Biochemist: How does a small helical binder grip a surface where greasy side chains lie among charges and exposed backbone? Covering the nonpolar parts pays, but every polar group it buries needs a partner. The target is the exosome complex component Rrp4 from TACK group archaea, and the binder has 67 residues.

Target: MPTFFERRQIVTPGDLIAEGDYLAGENTYTEDNRIYASRVGIVEYENKKINIVALRAFYIPKIGDIVIGTVVEVGFNGWTIDINAPYSALLRASEVLSRPFKPQKDELSQVLSMGDLVVAKITAYDRSHDPQLSVSEPGLGKITRGQIIRVTSTKIPRIIGRKGSMVSMITQETGCQIILGLNGVILVTGKNPEDEELALMAIRKIEEESHTSGLTDRITQMLKEEKTKGEEKTKNESKS

Starting binder: PYTKEQKEELILIDEYIEQLRKLAKREGVDTRRQEKYEKKGDYEGKLKALQLYLKARARVRRRKARQ

The two are predicted to dock like this:
């Protein structure tokens, strides 16, 4: 019963790894008594169990996730978006325009150009390397204002907190709108730069101290202290 | 400086890049762009190189599927 990859060889989604009496392990799937890779990674054998060791640095796309991506290519009928995954995502022109599109590359580049940031939702991902995006829901689309902060994607759940308690607290204390891309890209939009900096400070501290106890209380206290400093500074400046 | 986790990840990233570079060259891919990012040597550059190698492989696979 053959294997087609040696230990530590790289595989990509859809690669046939083995046929016959093998067990599907991490990042693999079985189809018709054959074991395939579901992720980019290296093959690891534990007797007859086959695992793929994936990189932790990459975001793993999931249908329904909100991501914040960067335009890296303007194509014939859409855009290629880097979402911090091993493969880029596709945003089709039909997902952005409300009318049938007549393709010319220059026309699409006037809608979204190289380096633009986009808030999008993953709508399709089928073990291929090209997740599909949509911007049709309210609040999605091209980013035109606010500040971006990048964190390790695995820290996003901690920044959200249970039932959104952590991100809600930051929003209340700073007045900022916060959009959390599950790929580790965060958009912070506030009335003024001081409010945005306060929110960024909180997010950085959560990322730095994510595995410690008492984090919520420390962040809340820090925000209240920084707000008090800001109120004193504003009051002093208005007197002059 | 890199954390312990980042150092461990760099070893794995280097293995991925080496294997993908060899595959790309066997498939006739022009690897100059990928190698430019590899030469930077930092974590971000290596991740970018890896993404570009994977994109090139995907492009080759799509071309073969059309044939």
């Amino acid at each position: 019963m053959p294997t087609f990859f040696e230990r530590r060889q790289i595989v990509t989604p859809g690669d046939l790894i083995a046929e016959g009496d093998y067990l599907a392990g991490e990042n693999t799937y079985t189809e018709d008594n054959r074991i395939y890779a579901s992720r980019v990674g290296i093959v690891e054998y534990e007797n007859k169990k086959i695992n793929i060791v994936a990189l932790r640095a990459f975001y793993i796309p999931k249908i329904g996730d909100i991501v914040i991506g960067t335009v890296v290519e303007v194509g014939f009928n859409g855009w290629t978006i880097d979402i911090n995954a091993p493969y880029s995502a596709l945003l089709r022109a039909s997902e952005v325009l409300s009318r049938p599109f007549k393709p010319q590359k220059d026309e699409l580049s006037q809608v979204l150009s190289m380096g633009d940031l986009v808030v999008a939702k993953i709508t399709a991902y089928d073990r291929s390397h090209d997740p599909q995006l949509s911007v049709s829901e309210p609040g999605l689309g091209k980013i035109t204002r606010g500040q971006i902060i990048r964190v390790t994607s695995t820290k996003i759940p901690r920044i959200i907190g249970r039932k959104g308690s952590m991100v809600s607290m930051i929003t209340q204390e700073t007045g900022c709108q916060i959009i959390l891309g599950l790929n580790g890209v965060i958009l912070v939009t506030g009335k003024n730069p001081e409010d945005e900096e306060l929110a960024l400070m909180a997010i950085r501290k959560i990322e730095e101290e994510s595995h410690t106890s008492g984090l919520t209380d420390r962040i809340t206290q820090m925000l209240k202290e920084e707000k008090t400093k800001g109120e004193e500074k504003t009051k002093n400046e208005s007197k002059s | 400086p890199y954390t312990k986790e980042q150092k461990e990840e760099l070893i794995l990233i280097d293995e991925y890049i080496e294997q993908l570079r060899k595959l790309a060259k066997r498939e006739g891919v022009d690897t100059r762009r990928q190698e430019k990012y590899e030469k930077k040597g930092d974590y971000e550059g290596k991740l970018k190189a890896l993404q570009l190698y994977l994109k090139a492989r995907a492009r080759v696979r799509r071309r073969k599927a059309r044939q």

Structural biologist: The binder's first and third helices lie against that surface. All structures here are computed, and each change in binding is a model's estimate of the interface, not a measurement.

Biochemist: Each mutation goes into the parent, the best binder so far. What does E15H do in the first helix?

Structural biologist: E15 forms a salt bridge with the target's R8. The swap is expected to reduce affinity sharply, and no reliable binding mode emerges. A mostly neutral histidine probably cannot replace that charge pairing.

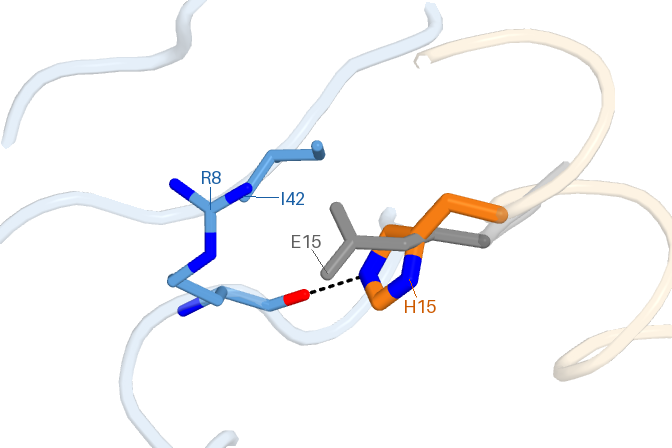
E15H beside target R8 and I42, with the old side chain gray, the new one orange and target residues blue. Throughout, dashed lines are the polar contacts of just the one model drawn; the description keeps to bonds found in a majority of the models.

Biochemist: And E9R?

Structural biologist: E9 rests on target L55 and R56, hydrogen-bonds to the backbone of R56 and A57, and pairs with R56's charge. A large loss of affinity is predicted, with the binder's placement uncertain. Arginine would bring positive charge to R56 and cannot accept those hydrogen bonds.

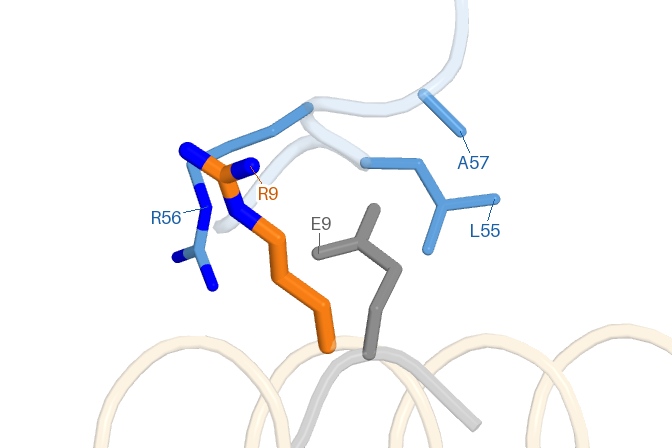
E9R laid onto the parent's pose, with target L55, R56 and A57.

Biochemist: What about L12Y?

Structural biologist: L12 sits against the target's I42 and L55. Tyrosine is expected to reduce affinity greatly. The model finds no convincing complex, perhaps because the ring is too bulky for that spot.

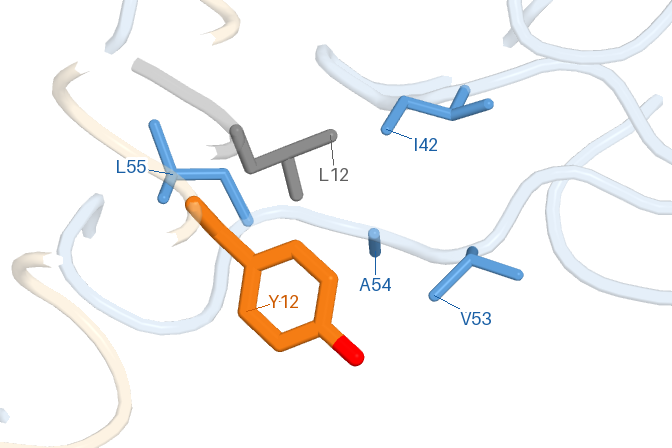
L12Y with target I42, V53, A54 and L55.

Biochemist: In the third helix, how does Q51M fare?

Structural biologist: Q51 leans on target F58 and hydrogen-bonds to D82 and the backbone of A85. Predicted affinity falls steeply, and the docking becomes unreliable. Methionine is similar in size but lacks the amide, so those hydrogen bonds probably matter.

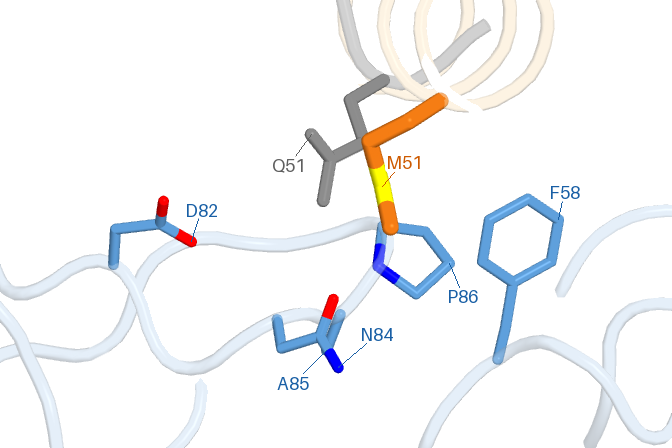
Q51M with target F58, D82 and A85.

Biochemist: What happens with K55W?

Structural biologist: The binder's K55 makes a salt bridge with target E73. Tryptophan is expected to enhance affinity, and this design becomes the parent. It gives up the bridge, lies against target V72, D82, Y87 and S88, and hydrogen-bonds to the A85 backbone. A broad, anchored ring plausibly offers more than an exposed ion pair. Elsewhere, binder K48 pairs with D82 and binder A58 replaces L54 against Y87, while binder R61 loses its hydrogen bond to target T12.

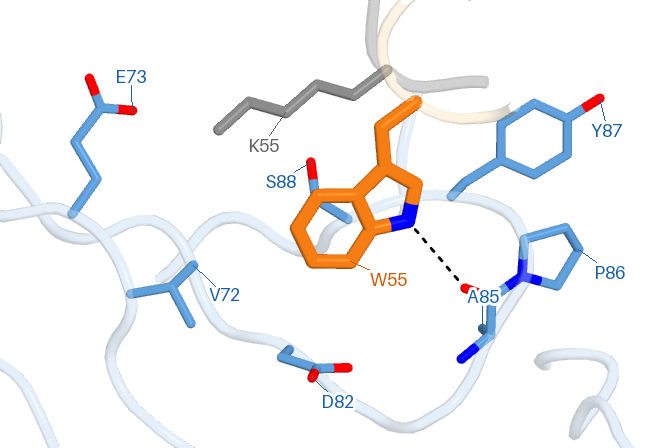
K55W with target V72, E73, D82, A85, Y87 and S88.

Biochemist: And L54F, next door?

Structural biologist: L54 nestles among the target's V40, F58 and P86. This mutation is expected to reduce affinity substantially. Phenylalanine keeps those neighbors and reaches target I10 too, so the contacts alone don't explain the loss. The ring may crowd a space that fits leucine.

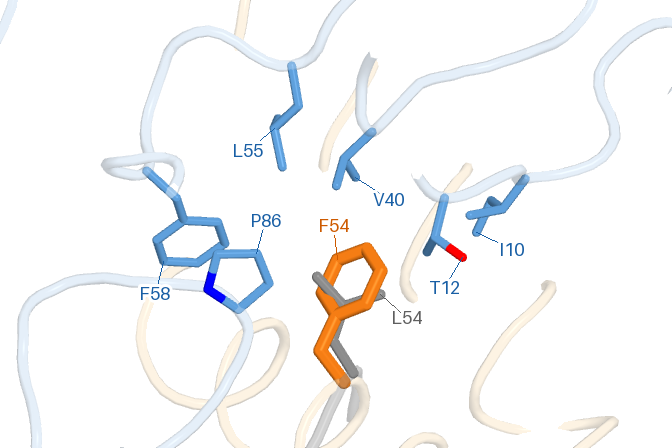
L54F with target I10, V40, F58 and P86.

Biochemist: How about Q19F?

Structural biologist: Q19 hydrogen-bonds to the backbone of target R8 and I10 and lies along Q9 and I10. The prediction is reduced affinity. Phenylalanine retains only the Q9 contact and, among other shifts, binder L54 leaves target V40. The exposed strand backbone likely needs a polar partner.

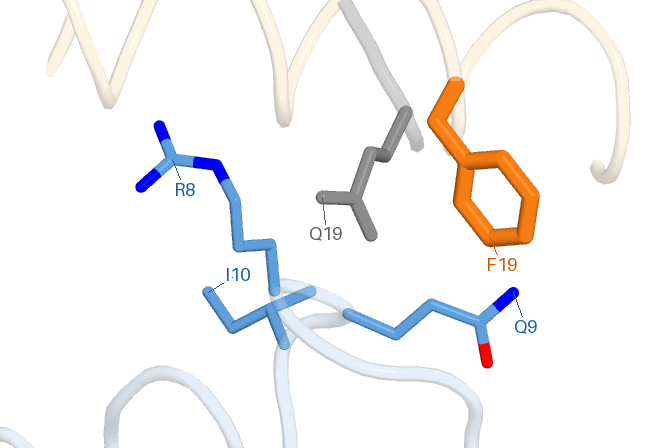
Q19F with target R8, Q9 and I10.

Biochemist: Back at position 9, what does E9D do?

Structural biologist: In this parent, E9 touches target L55 and R56 and bonds to the R56 and A57 backbone. Affinity is expected to stay about level, so glutamate remains. Aspartate preserves those contacts. Taken with E9R, that suggests the carboxylate matters more than its reach.

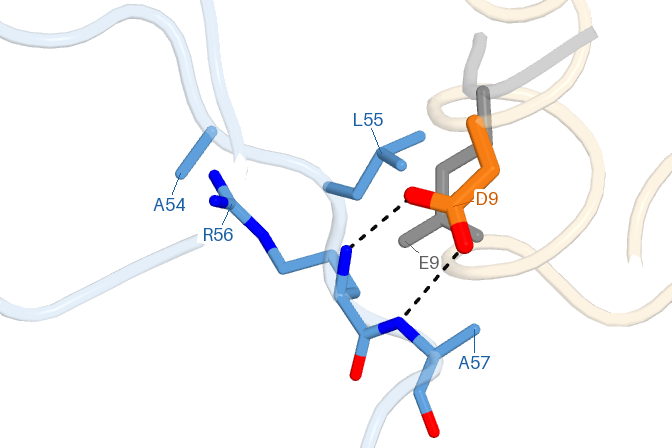
E9D with target L55, R56 and A57.

Biochemist: And R62L?

Structural biologist: R62 forms a salt bridge with the target's D130. Leucine is expected to reduce affinity. It finds no lasting contact, and binder Q19 stops resting on target I10. Losing the charge pair is the likely cost.

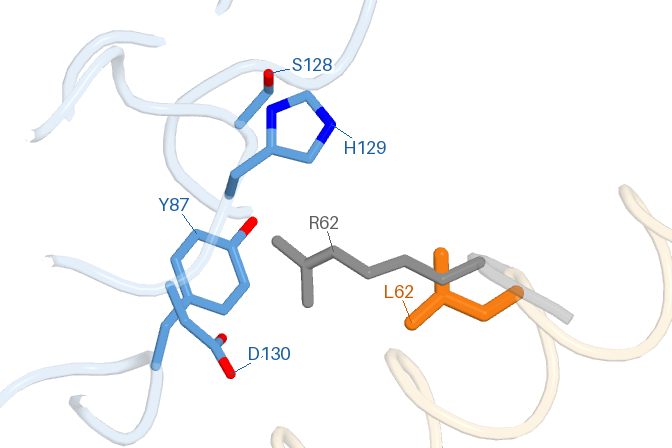
R62L with target Y87, S128 and D130.

Biochemist: What follows from I13R?

Structural biologist: I13 lies against target L55. Expected affinity drops heavily, and the model cannot place the binder with confidence. Arginine would put a charge on a nonpolar contact, where shedding water is presumably costly.

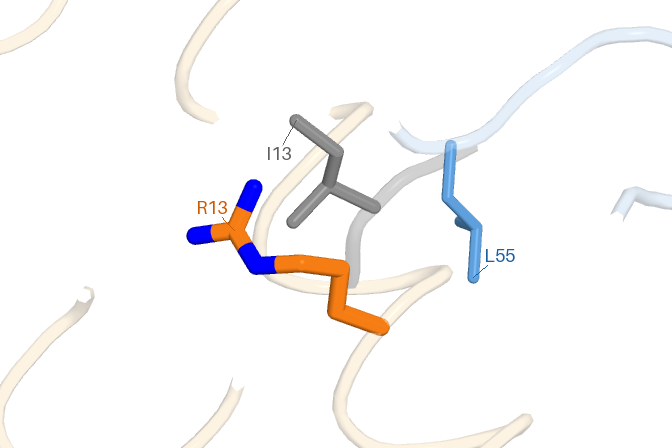
I13R with target L55.

Biochemist: How does L50H come out?

Structural biologist: L50 presses on target F58. A marked reduction in affinity is predicted. Histidine still meets F58 and also reaches target L55, but its polar nitrogens may lack partners between those greasy side chains.

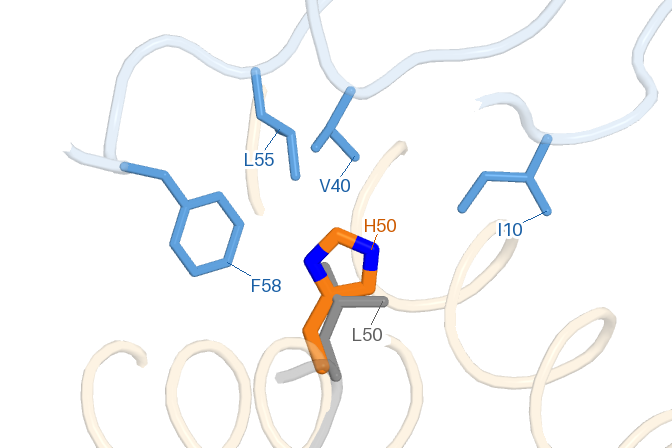
L50H with target I10, V40, L55 and F58.

Biochemist: What about W55F?

Structural biologist: W55 covers target V72, D82, Y87 and S88 and bonds to the A85 backbone. Phenylalanine is expected to reduce affinity by a wide margin. It touches P86, Y87 and S88, but loses V72, D82 and the hydrogen bond. Tryptophan's breadth and its ring NH may both count, though this design cannot separate them.

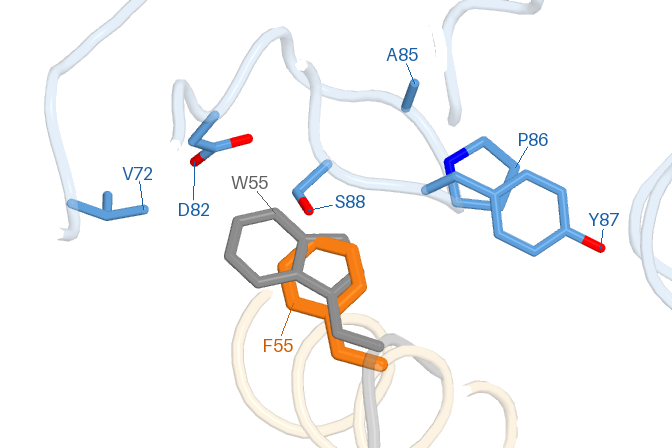
W55F with target V72, D82, A85, P86, Y87 and S88.

Biochemist: And R57E?

Structural biologist: R57 hydrogen-bonds to target T12 and forms a salt bridge with D15. Reversing the charge brings a severe predicted loss of affinity, with no trustworthy pose. Repulsion from D15 is a likely cause.

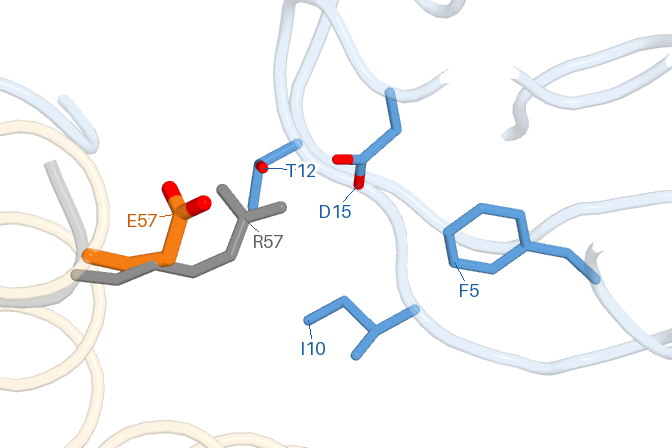
R57E with target I10, T12 and D15.

Biochemist: What does Y16L do?

Structural biologist: Y16 contacts target I10, G41, I42 and L55 and hydrogen-bonds to the V53 backbone. The change is expected to enhance affinity and is carried forward alongside K55W. Leucine keeps I10, G41 and L55 without the hydrogen bond, while binder L12 picks up I42. The smaller side chain may let the helix settle more comfortably.

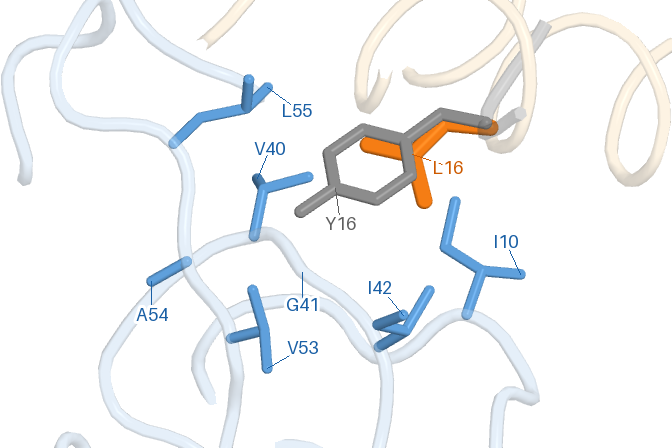
Y16L with target I10, G41, I42, V53 and L55.

Biochemist: And L23W?

Structural biologist: L23 has no persistent contact with the target. Enhanced affinity is predicted, so W23 joins the parent. Tryptophan makes no lasting contact either, and binder R57 loses its hydrogen bond to target T12. The contacts don't account for the gain; an effect within the binder is only a guess.

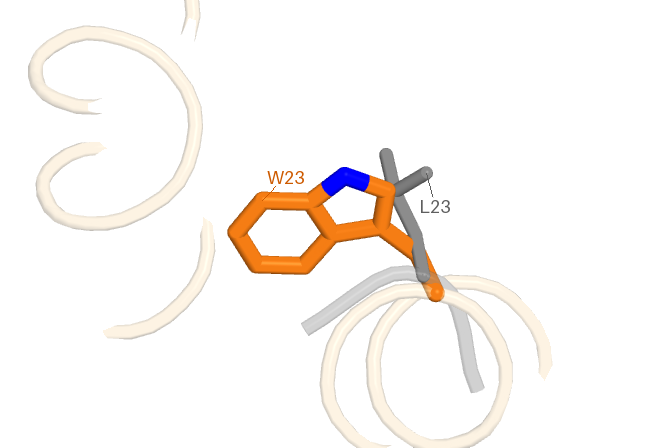
L23W, with no target residue close enough to be drawn.

Biochemist: How does E5Q fare?

Structural biologist: E5 only grazes the target's R56. Expected affinity is essentially unchanged, and the parent stays. Glutamine does settle against R56, but this peripheral contact apparently adds little.

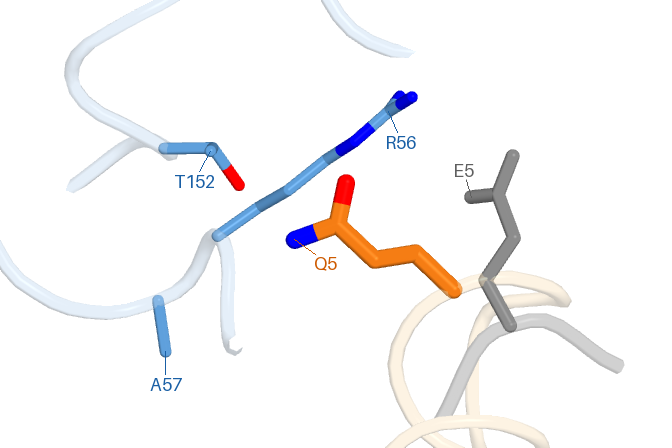
E5Q with target R56, A57 and T152.

Biochemist: Which design comes out best overall?

Structural biologist: Y16L+L23W+K55W has a confidently modelled interface and is expected to enhance affinity greatly over the starting binder.

Its sequence is: PYTKEQKEELILIDELIEQLRKWAKREGVDTRRQEKYEKKGDYEGKLKALQLYLWARARVRRRKARQ

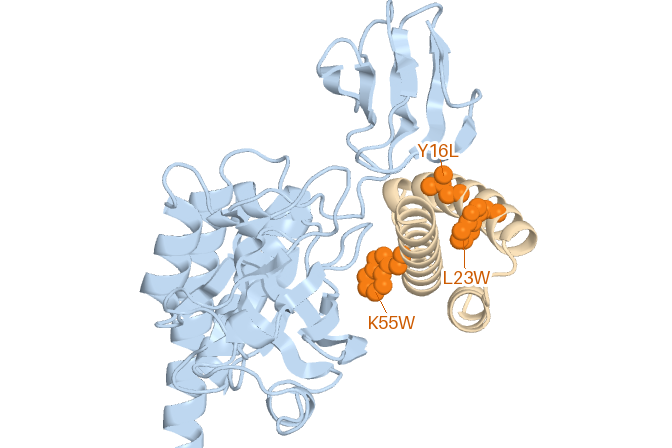
The final complex, with the target pale blue, the binder pale orange and the side chains that differ from the start as orange spheres.

Biochemist: So what does this target want from a binder?

Structural biologist: The predictions favor a compact aliphatic core: binder L12, I13, L16, L50 and L54 over the target's I10, V40, I42, L55 and F58. The large ring belongs at binder position 55, where tryptophan spans target V72 to Y87 and bonds to the A85 backbone. Tryptophan is also favored at 23, for unclear reasons.

Around that core, they favor matched polar groups. Glutamine at binder 19 meets the target's strand backbone, and glutamine at 51 meets target D82 and A85. Acidic side chains suit binder 9 and 15, facing target R56 and R8, and arginine suits 62, facing target D130. Binder R57 is preferred to glutamate near target D15, although R61 makes that salt bridge in the final model.

They disfavor aromatic rings tried at binder 12, 16 and 54, the polar or charged replacements at 13 and 50, nonpolar substitutes for either glutamine, phenylalanine at 55, and removing or reversing the matched charges.